Nanobody swaps against a dinitrogenase iron-molybdenum cofactor biosynthesis domain

The starting design is a nanobody (VHH) that the model cannot place on its target with confidence. The target is a bacterial dinitrogenase iron-molybdenum cofactor biosynthesis domain-containing protein, possibly just one domain of it.

Target sequence: MNPLIAVTSQNRKTVTSHAGLCRKFWLYPIENGMPGERRLVELAKDESFRATPGGLPAALTGITAFISQGMGQGMLMRLQRMGVQGWITAEADPDAAVQAFLRGEASAQPEEHGPEQDHDHEDEDED

Starting nanobody: QVQLQESGGGLVQAGGSLRLSCAASGNISSFFLMGWYRQAPGKEREFVAAIYWNGSTDYADSVKGRFTISRDNAKNTVYLQMNSLKPEDTAVYYCASGEEGYWGQGTQVTVSS

Here is the predicted structure of the unmutated complex.
């Protein structure tokens, strides 16, 4: 089975700054060690990381790596438990992020916290 | 920075076997993939085989069934076992951490008829 890499891209053009808020992803199949033609996937309303505690949304079934410009340690641990390599890129372009990942560049540091940690809270007005 | 060094190339008769080794200065278990590529004189570099961090493998059609990629994380080394060699396999073989990753200097494999 060929590896499949997901890149967060809410605006479809650049890598998203925080994975937990993203609902659109470029999927890159890897064949012969090289990225193939990417395709865009979007989560359904009831699909999200917060609605899938301990797992992945159905649209991301079969991914082997997950790339964003930012994600927290909780997301990284979730991905690792599922056998998915999480990687935090400095690249803004999704194609460039995949290439940097494949060549073995070091991941950036996980976020300590953000507006959304590991679930969606609609009433977090005191934060 | 990761340094990669290939070894095990040489001259072999058609039908013979060689085992290439790729020693890495970094921890290869942290790379998403390690691969073998080759370049014959006057030809473009081509993919030969890859091994992914979850242990799955991928091969070019031209070597499938004859070549086997493997790794030993404890020795920080990737291998390419090449069986049933043909003159068409003559090339410089490179170990790399992906097409745009770190590359070794290459090892020459020559298959005589």
């Amino acid at each position: 089975m060929n590896p499949l890499i997901a890149v967060t891209s809410q605006n479809r053009k650049t890598v998203t700054s925080h994975a937990g808020l993203c609902r659109k992803f470029w999927l890159y199949p890897i064949e012969n060690g090289m990225p193939g033609e990417r395709r865009l996937v979007e989560l359904a309303k009831d699909e999200s990381f917060r609605a899938t505690p301990g797992g992945l949304p159905a649209a991301l079934t079969g991914i082997t790596a997950f790339i964003s410009q930012g994600m927290g340690q909780g997301m990284l641990m979730r991905l690792q438990r599922m056998g998915v390599q999480g990687w935090i890129t400095a690249e803004a372009d999704p194609d460039a992020a995949v290439q940097a990942f494949l060549r073995g560049e070091a991941s950036a540091q996980p976020e300590e916290h953000g507006p959304e940690q590991d679930h969606d809270h609609e009433d977090e007005d005191e934060d | 920075q990761v340094q990669l060094q290939e070894s095990g190339g040489g001259l072999v008769q058609a039908g013979g076997s060689l085992r290439l080794s790729c020693a890495a200065s970094g921890n290869i278990s942290s790379f998403f993939l390690m691969g073998w590529y080759r370049q014959a004189p006057g030809k473009e570099r081509e993919f030969v085989a890859a091994i992914y961090w979850n242990g799955s493998t991928d091969y070019a059609d031209s070597v499938k069934g004859r070549f086997t990629i493997s790794r030993d994380n404890a020795k920080n080394t990737v291998y390419l076992q090449m069986n049933s060699l043909k003159p068409e396999d003559t090339a410089v073989y490179y170990c790399a951490s992906g097409e745009e990753g770190y590359w070794g200097q290459g090892t020459q494999v020559t298959v005589s008829s």

All structures and binding effects here come from computation, not measurement. Residues are numbered sequentially along each chain, not by an antibody scheme. Every swap is in the nanobody, and each mutant is built on and compared with the reference, meaning the best design so far.

Mutant 1. E99K, in CDR3, is predicted to stabilize the complex. The nanobody now takes a defined pose, with K99 lying against target M34. Lysine reverses the charge and offers a longer hydrocarbon stem, a reasonable partner for methionine. Either property could matter, and there is no reliable earlier pose to compare. This mutant becomes the reference.

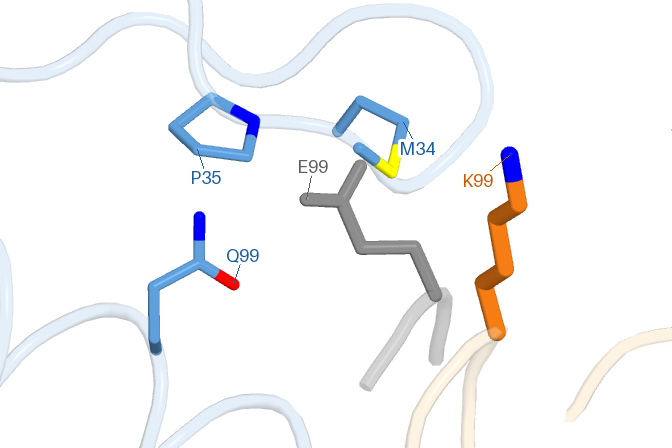
E99K near target M34, P35 and Q99, with the old side chain in gray, the new one in orange and target residues in blue. In every panel, a dashed line is a polar contact in that particular model; some don't hold up in repeat predictions, and the text doesn't count them.

Mutant 2. With E100Y, also in CDR3, computed binding goes down. E100 rests against target R103. The tyrosine keeps that contact and reaches target M34 too, but the backbone hydrogen bond from nanobody S30 to target Q85 disappears. The added contact apparently does not make up for losing that bond and an acid beside the arginine. E100 stays.

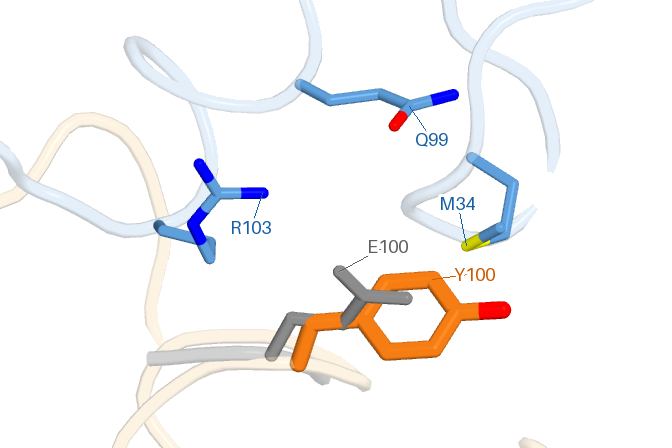
E100Y with target M34, Q99 and R103.

Mutant 3. Y59K, in CDR2, leaves computed binding about the same. Tyrosine and lysine each only graze target N32. Such different side chains faring alike suggests that this position contributes little to the interface. The reference keeps Y59.

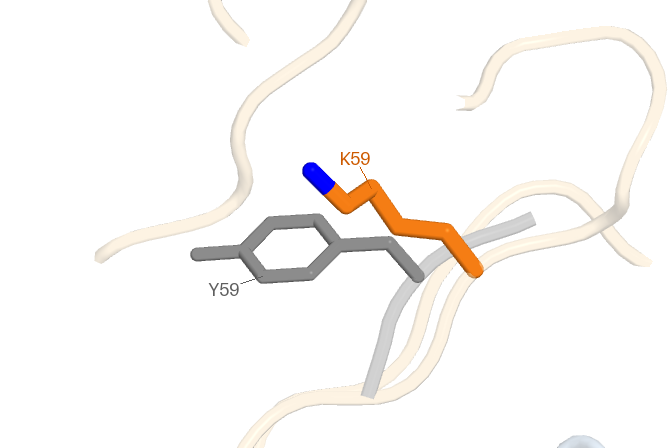
Y59K, with no target residue close enough to be drawn.

Mutant 4. The CDR2 swap D58E makes no appreciable difference to predicted stability. D58 touches target N32 and hydrogen-bonds to its backbone. The longer glutamate preserves the bond while leaning on target E31 instead. Either acid seems able to serve this target loop, and D58 is retained.

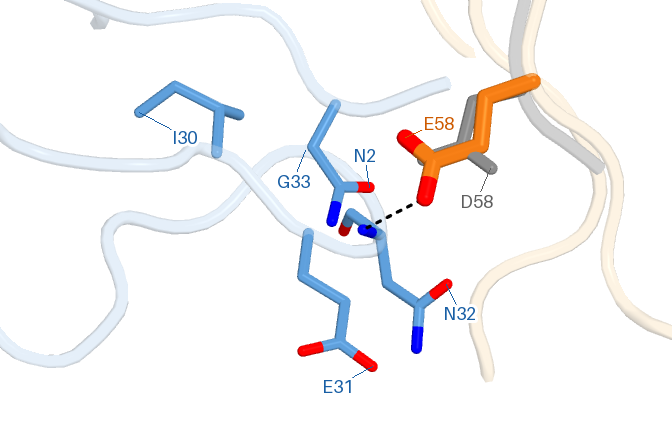
D58E beside target I30, E31, N32 and G33.

Mutant 5. E100A, in CDR3, is predicted to destabilize the complex. Where glutamate lies against target R103, alanine only brushes that residue and target Q99. Nanobody S97 gains a hydrogen bond to the backbone of target R103, evidently too little to compensate. A large and a small neutral side chain have now both fallen short, which suggests that negative charge suits the spot beside this helix arginine. The swap is dropped.

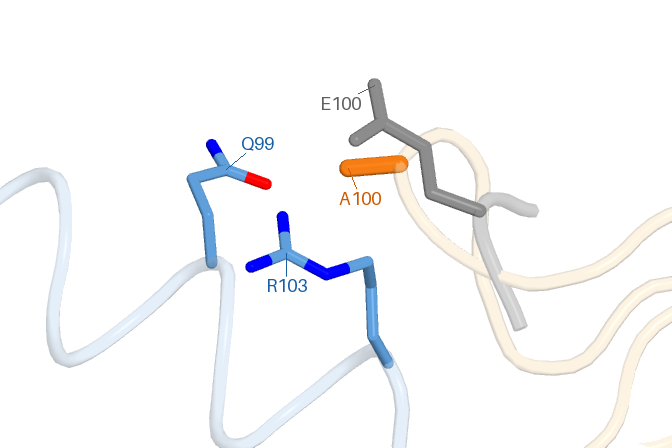
E100A with target Q99 and R103.

Mutant 6. Computed binding goes up with F31L in CDR1. F31 sits against target G104, whereas leucine makes only light contact with G104 and target Q85. The contacts do not explain the gain, though a smaller, still hydrophobic side chain may fit more easily against this loop. The reference is now E99K+F31L.

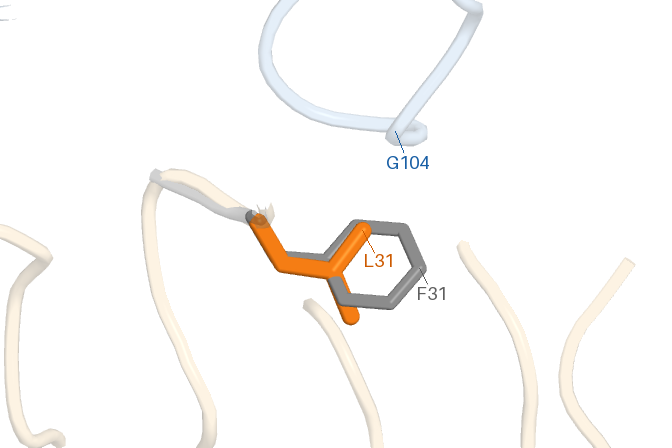
F31L next to target G104.

Mutant 7. G101S, in CDR3, lowers computed binding. The glycine skims target R103, and the serine holds no lasting contact with the target. Glycine allows backbone angles that other residues disfavor, so adding a side chain may alter the loop's shape. G101 is kept.

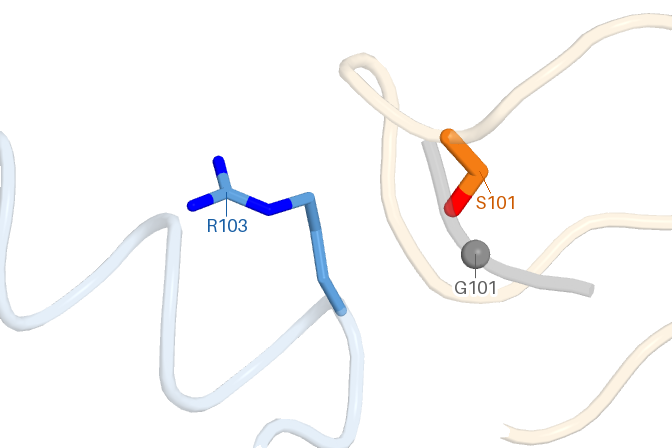
G101S near target R103.

Mutant 8. Y52V+Y102Q, in CDR2 and CDR3 respectively, is predicted to destabilize the complex greatly. The mutant has no dependable pose. In the reference, Y52 lies against target P3 and I30 and hydrogen-bonds to the backbone of target G33, while Y102 only grazes target R103 and G104. Valine has neither the reach nor the hydroxyl of Y52, making that swap the likelier cause, but the pair cannot be separated here. Both tyrosines stay.

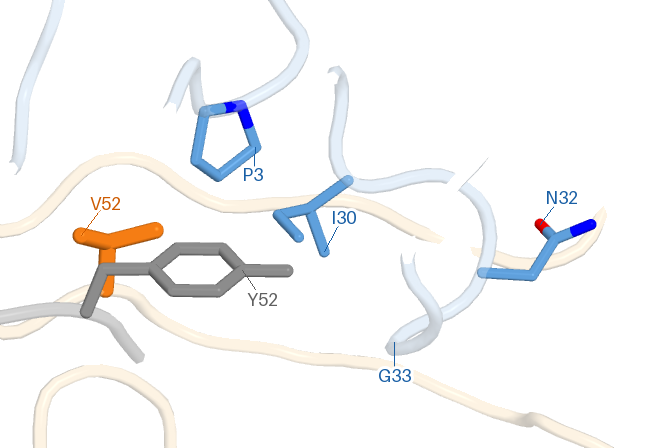
The Y52V swap with target P3, I30, N32 and G33.

Mutant 9. Computed binding falls sharply with S97A, at the base of CDR3. The serine's light contacts with target L102 and R103 vanish. Elsewhere, nanobody L33 leaves target G33 and nanobody N54 settles against target T64. The cost is large for so slight a contact, so the hydroxyl may help hold the binding loops in shape. The reference is unchanged.

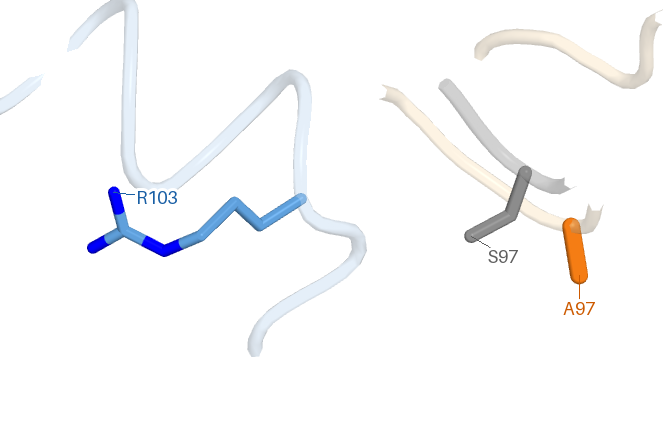
S97A near target R103.

Mutant 10. L31S, in CDR1, is predicted to destabilize the complex strongly. Leucine touches target Q85 and G104 only lightly, but serine makes no persistent target contact at all. Since phenylalanine and leucine both fare better, the position seems to need some hydrophobic bulk, perhaps partly to support its own loop. L31 remains.

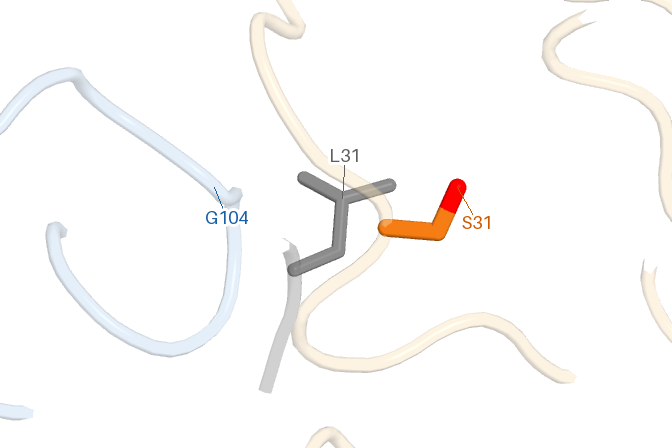
L31S next to target G104.

Mutant 11. With L33Y in CDR1, computed binding drops steeply. L33 fits against target G33, and with tyrosine the model no longer finds a reliable pose. A contact with glycine is a close approach to the target's backbone, which may leave no room for a long, rigid ring. The swap is discarded.

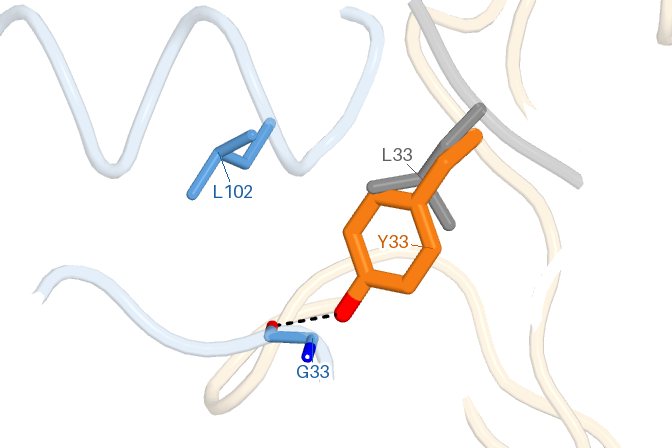
L33Y with target G33 and L102.

Mutant 12. N54Y, in CDR2, brings a large predicted loss of stability. Asparagine just reaches target T64 and G83, while tyrosine presses against target T64 and P3. Closer contact therefore does not guarantee a better design. The ring may crowd this edge of the site or disturb the CDR2 turn, and N54 is kept.

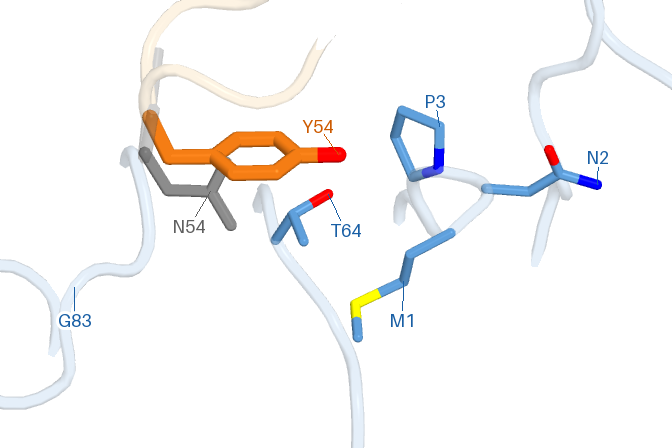
N54Y with target P3, T64 and G83.

Mutant 13. F32L+W53H, spanning CDR1 and CDR2, sends computed binding far down. No pose can be assigned with confidence. In the reference, F32 nestles among target I5, A65, F101 and L102, a hydrophobic patch formed by strands and a helix, and W53 covers target G83, V84 and Q85. Both swaps shrink an aromatic side chain, and histidine is also more polar. Lost nonpolar contact is a plausible cause, though each swap's share is unknown. Neither is carried forward.

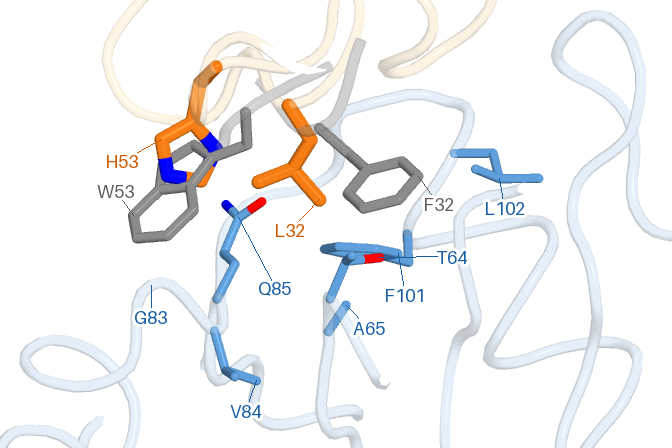
F32L+W53H laid onto the earlier design's pose, with target A65, G83, V84, Q85, F101 and L102.

Mutant 14. The CDR2 swap N54Q is predicted to destabilize the complex severely. The light contacts with target T64 and G83 give way to an uncertain pose, although glutamine keeps the amide and adds only one methylene. Both larger replacements tried here fare badly, pointing to tight space or to asparagine's aptitude for turns. N54 stays again.

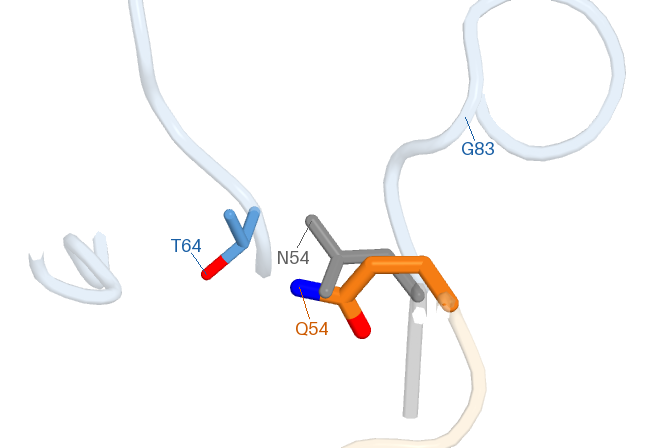
N54Q near target T64 and G83.

Mutant 15. Computed binding goes down heavily with K99L+E100D in CDR3. The reference sets K99 against target M34 and E100 against target R103, but the mutant cannot be placed reliably. Leucine might seem a natural partner for methionine, yet it gives up lysine's charge and reach, while aspartate shortens the neighboring acid. This mutant alone cannot say which change matters, and both are set aside.

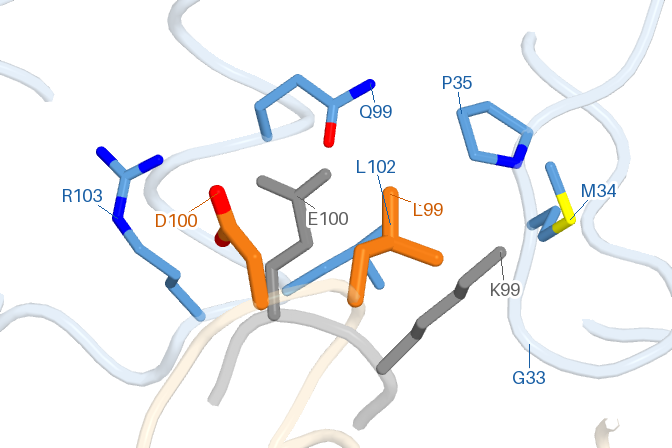
K99L+E100D with target M34, Q99, L102 and R103.

Mutant 16. S30R+E100D, in CDR1 and CDR3, is predicted to stabilize the complex. R30 keeps the backbone hydrogen bond that S30 makes to target Q85 and adds a bond to the backbone of target G104, as suits a long side chain rich in hydrogen-bond donors. D100 rests against target R103 as glutamate did, while nanobody L33 loses its contact with target G33. The new bond is an appealing explanation, but neither swap is tested alone. Aspartate is at least tolerated in this setting, which shifts suspicion in mutant 15 toward K99L. Both swaps join the reference.

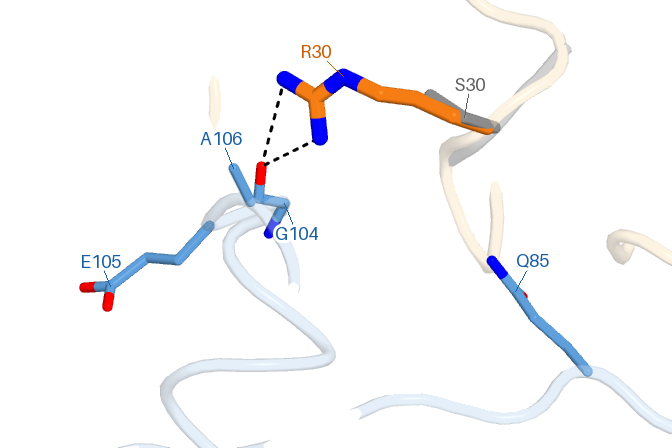
The S30R swap with target Q85, G104, E105 and A106.

Mutant 17. L31S, made in CDR1 of the new reference, is predicted to destabilize the complex markedly. Leucine now sits firmly against target G104, which serine only skims, and the pose shifts. Nanobody R30 loses both hydrogen bonds, and nanobody F32 trades target P3 for G104. New contacts from nanobody L33 to target G33 and from nanobody W53 to target P3 do not make up the difference. Leucine appears to hold its neighbors in register, and it is retained.

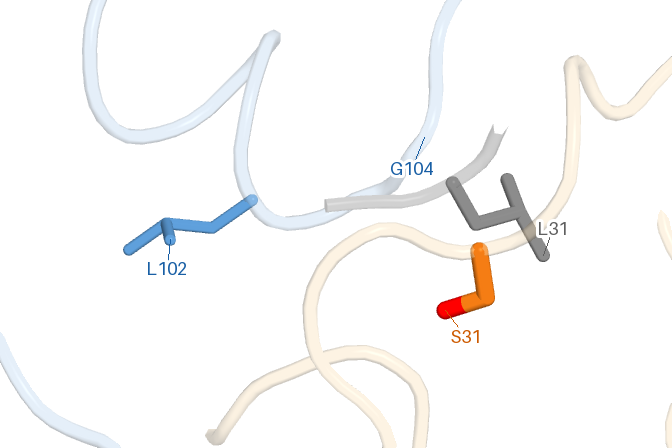
L31S with target L102 and G104.

Mutant 18. Y52F, in CDR2, cuts computed binding sharply. Phenylalanine still meets target P3, but the contact with target I30 and the hydrogen bond to the backbone of target G33 are gone. Only the hydroxyl has been removed, so it probably anchors the ring against this loop. That also fits the result with valine in mutant 8. The reference keeps Y52.

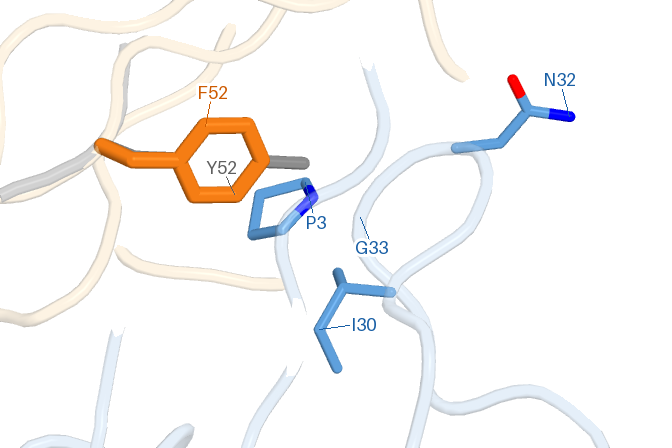
Y52F with target P3, I30, N32 and G33.

The best design overall is mutant 16, which carries S30R+F31L+E99K+E100D relative to the start. Its computed binding is far better than that of the starting design, and its interface is predicted with confidence.

Final nanobody: QVQLQESGGGLVQAGGSLRLSCAASGNISRLFLMGWYRQAPGKEREFVAAIYWNGSTDYADSVKGRFTISRDNAKNTVYLQMNSLKPEDTAVYYCASGKDGYWGQGTQVTVSS

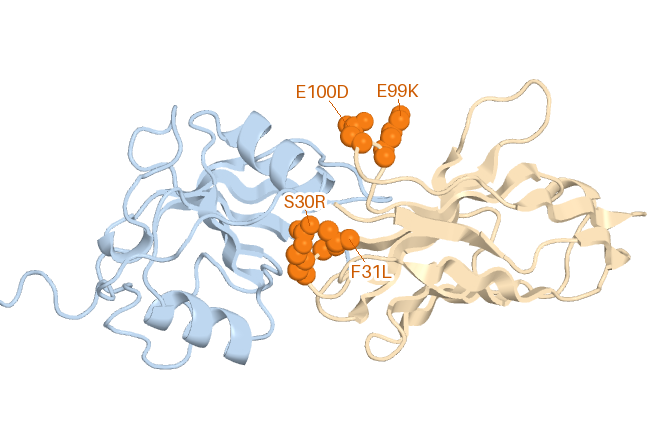
The whole final complex, with the target in pale blue, the nanobody in pale orange and the side chains that differ from the start as orange spheres.

For this target, the predictions favor an aromatic core bordered by hydrogen bonds to the target's backbone. Nanobody F32 occupies the hydrophobic patch of target P3, I5, A65, F101 and L102, and nanobody W53 covers target G83 to Q85, although these two were only tested together. Position 52 needs tyrosine, whose ring meets target P3 and I30 and whose hydroxyl appears to bond to target G33. Next to it, nanobody F47, an untested framework residue, touches target N32, and either acid at position 58 can bond to that residue's backbone.

Around the core, the favored nanobody has leucine at 31 against target G104, lysine at 99 against target M34, and an acid at 100 beside target R103. Arginine at 30 bonds to target Q85 and G104, though its benefit is seen only alongside D100.

The predictions argue against shrinking F32 and W53 together, removing the hydroxyl of Y52 or S97, putting serine at 31 or 101, neutralizing position 100, or enlarging L33 or N54. Added bulk does not help at the positions tried, even when it makes new contacts, and several nanobody residues that scarcely meet the target still seem to matter, perhaps by shaping the loops that do.